Redesigning a minibinder against acetyl esterase

Acetyl esterase is an enzyme that removes acetyl groups by hydrolysing ester bonds. The site considered here is the exposed edge of a beta sheet, flanked by helices and loops.

Target sequence: MTFIHPALQPLLDASKQQPDLSSTPIETARAGSAQRARNRPPGPAIDKVTDLTVKGDDGHEIPIRIYRPANPIGVVIALHGGAWMLGSIDTFDSVARHLANDSGLAVVSVEYRLAPEHPFPAALDDAWAVTCWAAEHGASHGLPSQRLMIMGESAGANLAAVVALKARDAGAPTLRLQALVYPPVDARLQGESMDRFGEGYLLTKNDMAHALKNYGLGTRVKAEDWRLSPLLAPSHGGVAPALLVSAECDPLCSDASAYAKALIEANVPAVHVVYTSVTHLFFGMRGAIDASEQAQKQVASALRDAALK

The starting design, a 71-residue minibinder: MSLKEEILELAKEFGIEFKEEDFDWDTLEELEDENGNVTISIDSKDKKIRLEAIRLKNGEIYLRRVALLER

Here is the predicted structure of the unmutated complex.
Amino acid sequence: MTFIHPALQPLLDASKQQPDLSSTPIETARAGSAQRARNRPPGPAIDKVTDLTVKGDDGHEIPIRIYRPANPIGVVIALHGGAWMLGSIDTFDSVARHLANDSGLAVVSVEYRLAPEHPFPAALDDAWAVTCWAAEHGASHGLPSQRLMIMGESAGANLAAVVALKARDAGAPTLRLQALVYPPVDARLQGESMDRFGEGYLLTKNDMAHALKNYGLGTRVKAEDWRLSPLLAPSHGGVAPALLVSAECDPLCSDASAYAKALIEANVPAVHVVYTSVTHLFFGMRGAIDASEQAQKQVASALRDAALK
Amino acid sequence: MSLKEEILELAKEFGIEFKEEDFDWDTLEELEDENGNVTISIDSKDKKIRLEAIRLKNGEIYLRRVALLER
């Protein structure tokens, strides 16, 4: 029997009494996500927090928030989770503040376009545009952009992994590290943890299938396309080194394990860290679950070390 | 550099520190896969940490997985 951290049991019990993602109107799901984020303890104050926009490839405005400590030693692009359908700069605010405070990096949080209104590849295009913007223009905003890293949580980690592959293919910008928190990297929804933890542990296999369909699987993109399934890229050689962080009781744990192995077999340094007794979403539960703080500090430490190399 | 020294150094590169004495390195297990790569695994003495490294056919060693086993 799998042990679950006691702080998670009420969430598991509550989730059994609510409709799943596929049965929830999108505006209801977004409102619920926003309310849960407002209920979290606020993150620390950061020396300078600035909202601005970055132009995308078609000229649309991409909102970003820059969390800048007093003497930033590098820059990390931060991509929130939410199944490509949910989440925002605001829902990720506490995590971004802790990341900036713990690492000493400037954190650039991205308000990428969401499905279903903006299906694949809109979110990816926005994440890419902001990453390129940071490299090319970050210095004019006081950012030490020569030391650039990327991180993401859940769907945001999928985007981060694909951006890292795009940067490798383009030869720029150089990313010193990708920090991937429970990344979906294989849209075929297979593997041991998908089978073992696909029901009853907050994120379900059915939630993933619904998220992928709304993102564009089967209409805009095939499961084997590496821009959706970075595990299936033809080559992983030369991509940014990776820290992958997973919850044990998460259908996506096997995805991260497989991705770390694929990177290592391509001579790319990668480490997969698994936190036991916790589920998907644990990363944002600082204050309630000790593992959340530990994982956030571990990501911050790895990003800081990459900046200082 | 010994195998344990390499594993500990790789962990440091990702901001993960372990003390050499926290493990009984004589209990280290190796399992070769179909591609000739060897997975190397060991648990800490207190069973709170599992380390997995992979040794590629070319002899290079990478730290693949660190499981932080909560009680």

All structures and outcomes here are computed predictions, and none has been measured in the laboratory.

At the start, the binder's fourth strand and tail paired with the target's edge strand, with Arg64, Val66 and Leu68 forming backbone hydrogen bonds along target His272, Val274 and Thr276. Phe14, on the binder's helix, lay in a hydrophobic patch around target Pro269 and Val271, while binder Ile54, Leu56 and Tyr62 covered target Ile264.

The first mutant, I16L, V66H, L68F and L69S, scored below the starting design. Binder Val66 and Leu68 had paired with the target's edge, and replacing valine may have weakened the strand. The mutant could not be placed reliably, so that remains a guess.

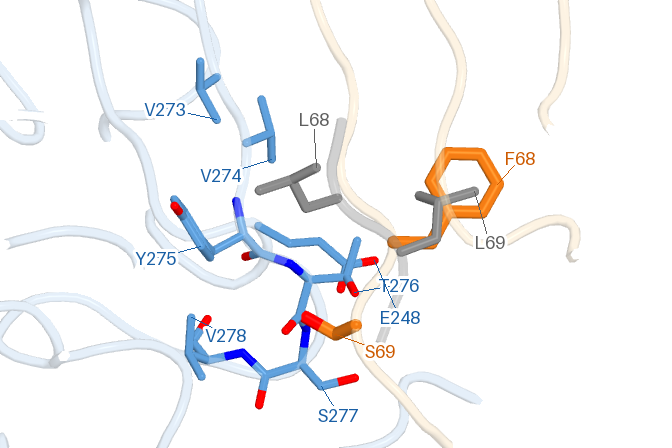
L68F and L69S overlaid on the earlier pose near target Tyr275 and Thr276, with old side chains gray, new ones orange and target residues blue. Dashes in these pictures mark polar contacts in a single prediction; the text goes by what most predictions agree on, which may be fewer bonds.

With L63A and R64M, in the fourth strand, predicted binding was reduced. Binder Leu63 had rested against target Val271, and Arg64 had hydrogen-bonded to target Ser257. Alanine offers less surface and methionine lacks arginine's hydrogen-bond donors, but no dependable pose showed which mattered.

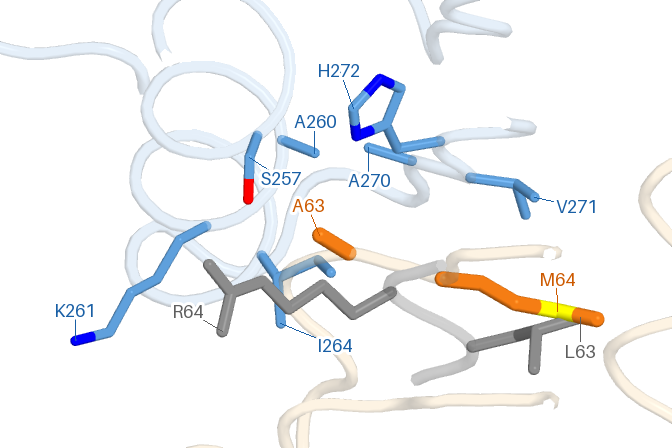
R64M and L63A overlaid on the earlier pose near target Ser257 and Val271.

Combining N58T, Y62I, R64Y and R65Q made the modelled interaction weaker. Binder Tyr62 and Arg64 had both covered target Ile264 while hydrogen-bonding nearby. The replacements may have fitted that helix less well, though their placement was uncertain.

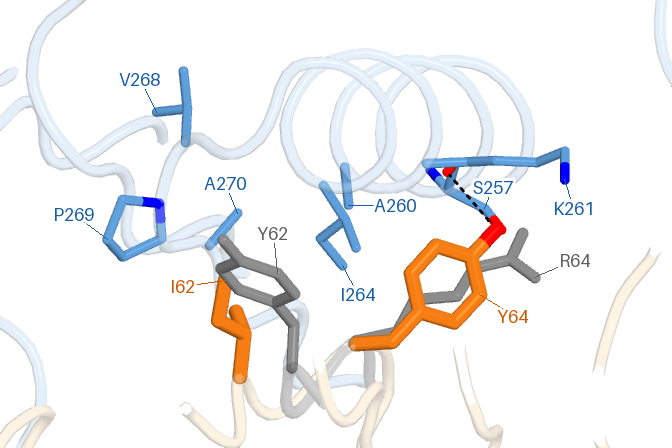
R64Y and Y62I beside target Ser257, Lys261 and Ile264.

R65V with E70Y made the modelled interaction far stronger, and this mutant became the working design. The pose shifted, moving the strand pairing by one residue. Where binder Arg65 had only leaned against target His272 and Val274, Val65 bonded to their backbones and touched target Val273. Binder Glu70 had hydrogen-bonded to target Thr276, whereas Tyr70 lay against target Phe3 and Ser277. Valine's preference for strands and tyrosine's broad ring may both have helped, but neither was tested alone.

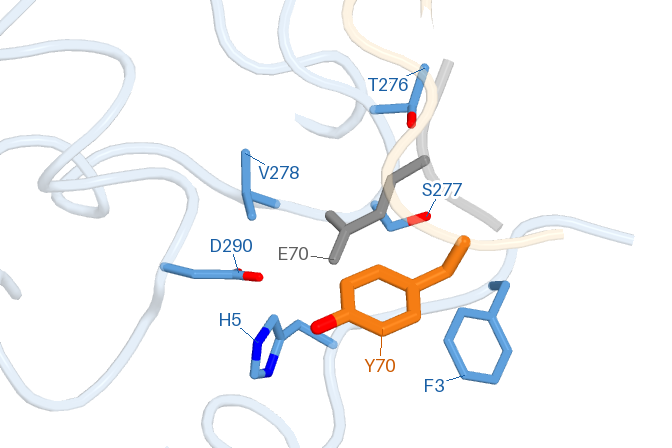
E70Y near target Phe3, His5 and Ser277.

Adding N58H and L69Y reduced predicted binding. In the binder's tail, Tyr69 gained contacts with target Tyr275, Asp290, Ala291 and Gln294. However, His58 lost the hydrogen bonds that this binder loop had made to target Asn267 and the Ile264 backbone, which may have outweighed the gain.

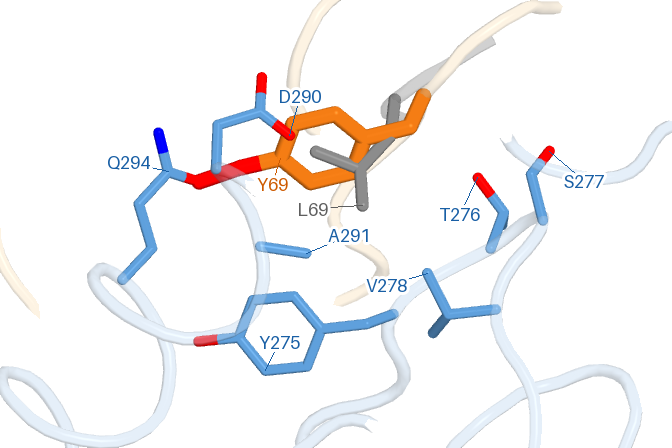
L69Y among target Tyr275, Asp290, Ala291 and Gln294.

A mutant carrying L56Q, E60V, V65L and Y70Q scored far below the working design and had no trustworthy pose. Polar glutamines replaced binder Leu56, which had covered target Ile264, and the Tyr70 ring. Leucine also favors strands less than valine does, so several causes are plausible.

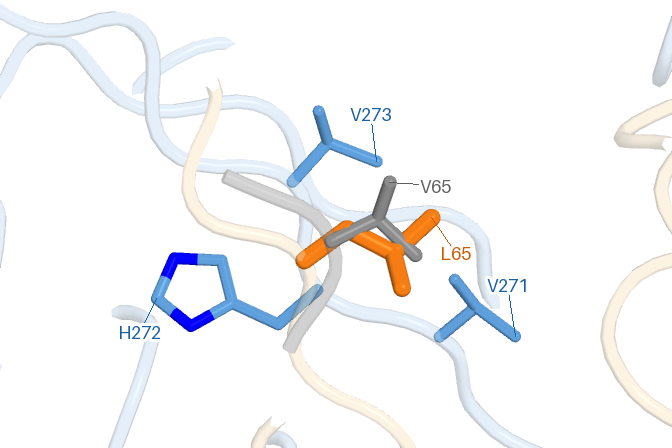
V65L beside target Val271, His272 and Val273.

E17N, L56Y, A67I and L68N together left predicted binding about the same. Binder Ile67 kept alanine's backbone pairing and Asn68 hydrogen-bonded to target Thr276, while Tyr56 touched target Ile264 but lost Glu265. Gains and losses may have cancelled.

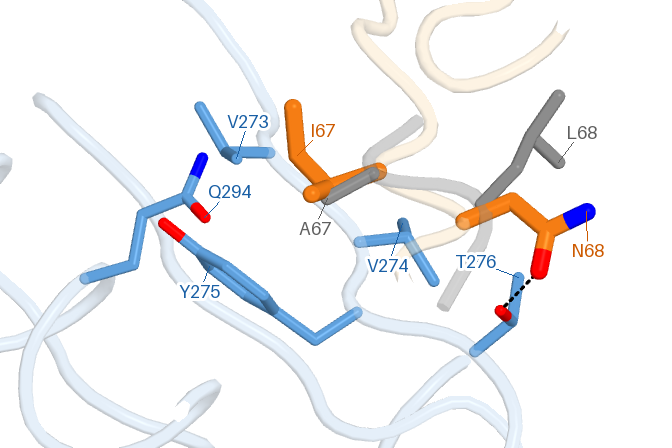
A67I and L68N near target Tyr275, Thr276 and Gln294.

The modelled interaction got weaker with E13I and E60D. On the binder's helix, Ile13 lacked the backbone hydrogen bond that Glu13 had made to target Lys309. The shorter Asp60 only grazed target Ile264, where Glu60 had rested. Either loss could have contributed.

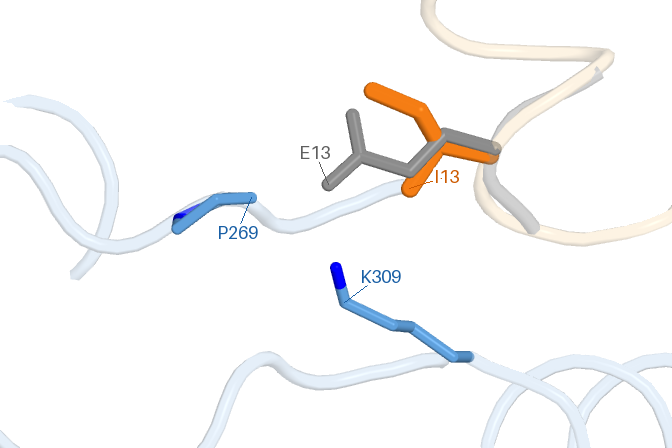
E13I near target Pro269 and Lys309.

G15A, E60K, V66I and A67I improved predicted binding, and all four entered the working design. Binder Ala15 rested against target Ser301 and Asp305, where glycine had made backbone hydrogen bonds. Lys60 met target Asn267 instead of Ile264, Ile66 stayed peripheral, and Ile67 added hydrophobic contact with target Val273. Closer packing may explain the gain, although A67I had also appeared in a neutral mutant.

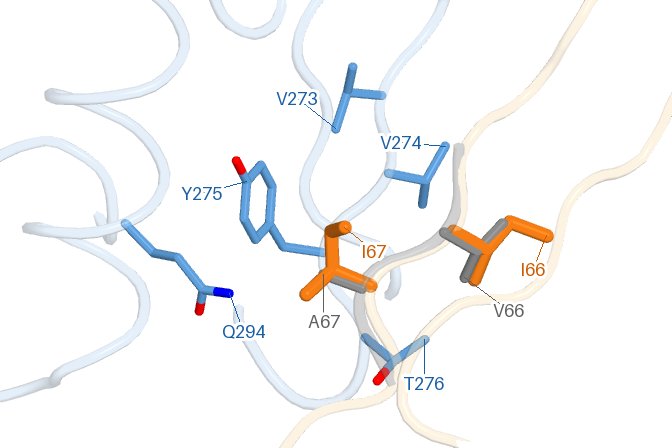
A67I and V66I along target Val273, Val274 and Tyr275.

The tail mutations L68N and L69G scored level with the new working design. Binder position 68 remained marginal, and Gly69 gave up leucine's contact with target Ala291 but bonded to the backbone of target Thr276. The backbone here seemed to matter more than the side chain.

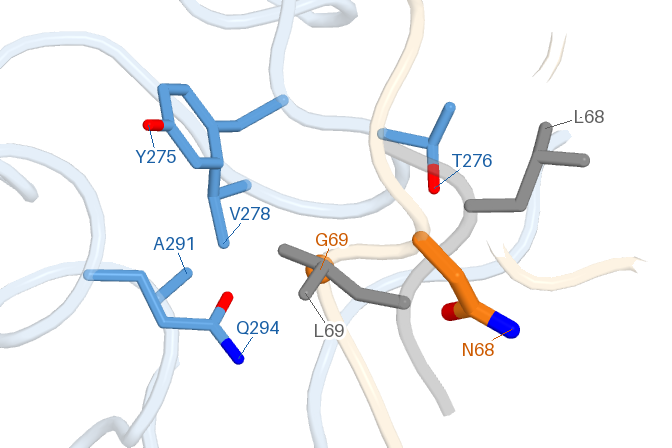
L69G and L68N near target Thr276, Ala291 and Gln294.

Pairing Y62F with L68N left predicted binding essentially unchanged. Binder Phe62 lost tyrosine's hydrogen bonds to target Ser257 and His272 but kept the ring's contacts, including target Ala260, Lys261 and Ile264. The hydroxyl looked dispensable, though a new hydrogen bond from Asn68 to target Gln294 could have compensated.

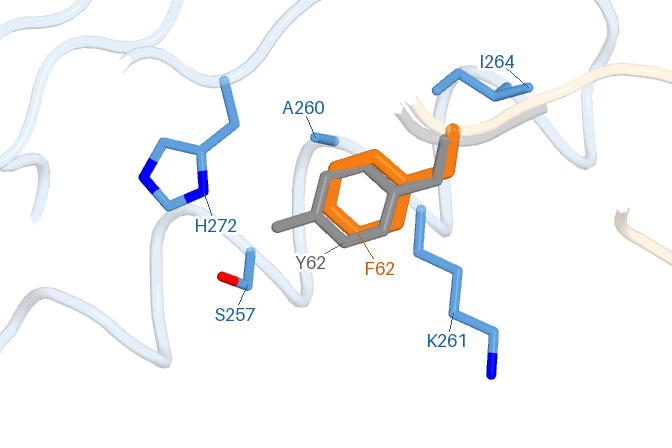
Y62F among target Ser257, Ala260, Ile264 and His272.

E13F and D26S made little difference to the modelled interaction. Binder Phe13 kept glutamate's contacts and spread onto target Pro241 and Lys309, while position 26 stayed off the interface. The contacts do not explain why the extra packing brought no benefit.

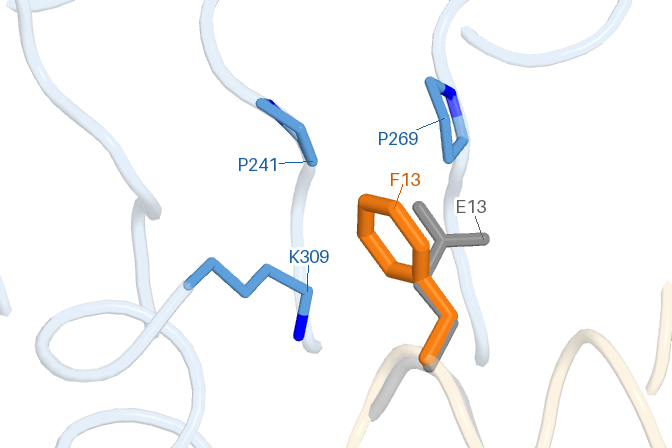
E13F beside target Pro241, Pro269 and Lys309.

With F14L and I66R, predicted binding held roughly steady. Binder Phe14 had filled a broad patch stretching from target Leu177 to Val271, whereas Leu14 reached only target Leu243 and Val271. Arg66 remained at the margin. A smaller hydrophobic residue apparently sufficed at position 14 in this pairing.

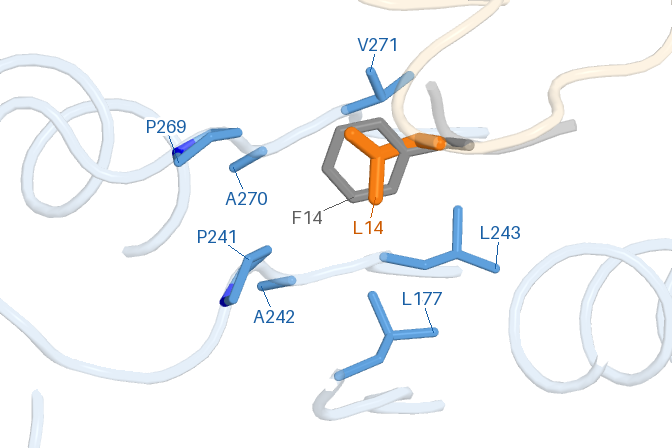
F14L among target Leu177, Leu243, Pro269 and Val271.

The mutant with E13F, L68D, L69P and R71L scored about the same as the working design. Binder Phe13 again reached target Pro241, and Asp68 made a backbone hydrogen bond to target Thr276 as Pro69 lost one. Leu71, unlike arginine, settled against target Phe3, while Tyr70 lost its packing there.

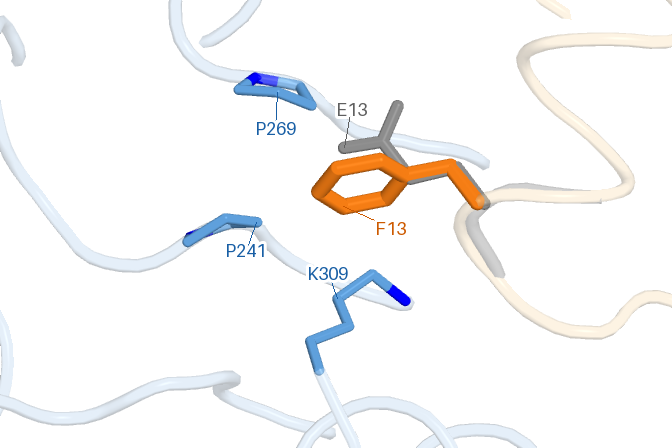
E13F with target Pro241, Pro269 and Lys309.

On their own, E13F and R71L also left predicted binding about unchanged. Binder Leu71 again met target Phe3 as Tyr70 stopped resting against target Phe3 and His5, suggesting that one hydrophobic contact had replaced another.

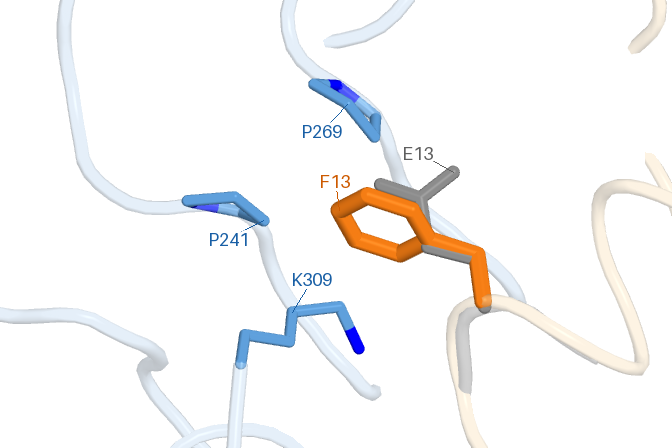
E13F near target Pro241, Pro269 and Lys309.

I16S, L63S, R64Y and Y70L made the modelled interaction far weaker. Binder Ser16 lost isoleucine's contact with target Val271, and Leu70 only brushed target Phe3, losing tyrosine's hold on target His5. Ser63 and Tyr64 kept their predecessors' contacts with target His272. Loosening two separate regions at once may have caused the drop, but no single mutation can be blamed.

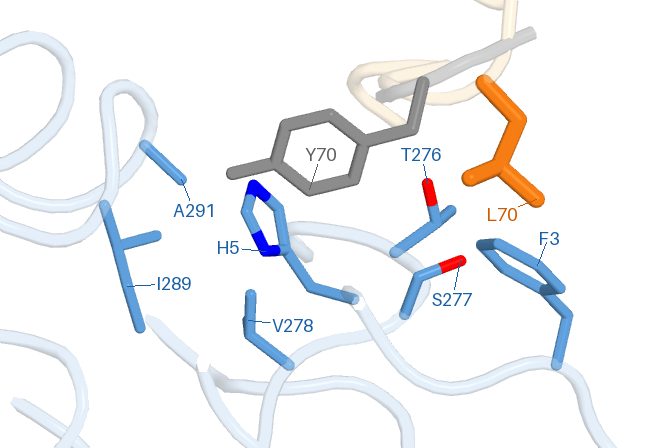
Y70L near target Phe3, His5 and Ser277.

Predicted binding stayed about level with E13F, E29V, N58S and Y62F. Binder Phe13 and Phe62 behaved as before, and Val29 made no lasting contact. Ser58 lost asparagine's hydrogen bonds to target Ile264 and Asn267 but still bonded to target Glu265, perhaps enough to hold the loop.

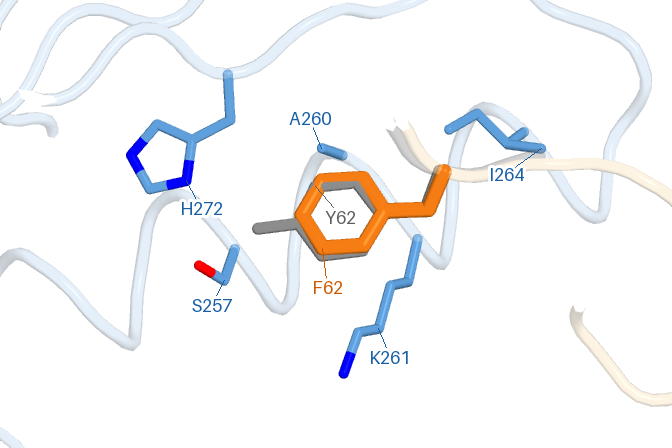
Y62F beside target Ser257, Lys261, Ile264 and His272.

The best design overall carried G15A, E60K, R65V, V66I, A67I and E70Y. It scored far above the start, and its interface was predicted with confidence.

Final sequence: MSLKEEILELAKEFAIEFKEEDFDWDTLEELEDENGNVTISIDSKDKKIRLEAIRLKNGKIYLRVIILLYR

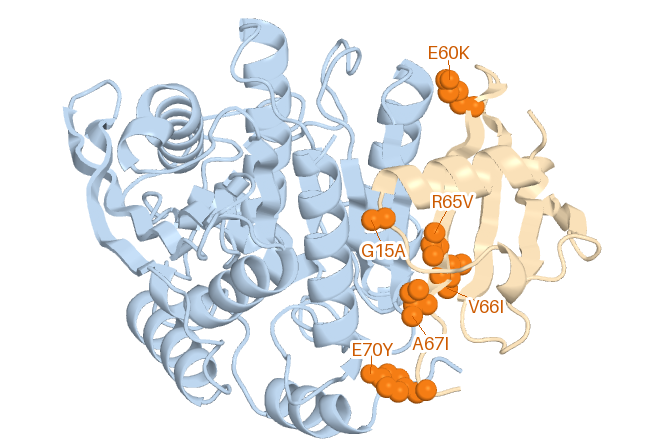
The final complex, with the target pale blue, the binder pale orange and side chains that differ from the start as orange spheres.

The predictions favor a binder that extends the target's sheet, with backbone hydrogen bonds from binder positions 63, 65 and 67 to target His272, Val274 and Thr276. Beta-branched hydrophobic residues at 65 and 67 appear to suit both the strand and the surface of target Val273 and Tyr275. Alongside it, the models favor an aromatic ring at binder position 62, with or without a hydroxyl, and a large hydrophobic residue at 56 against target Ile264. They also favor hydrophobic residues at 14 and 16 near target Val271, a small hydrogen-bonding residue at 58, and tyrosine at 70 near target Phe3 and His5.

Binder positions 66 and 68 tolerated polar residues in the final pose, and extra packing at 13 or 71 brought no predicted gain. The changes to avoid, judging only from combined mutations, are polar replacements at 16, 56, 63 or 70, leucine at 65 or 70, and bulkier residues that cost position 58 its hydrogen bonds.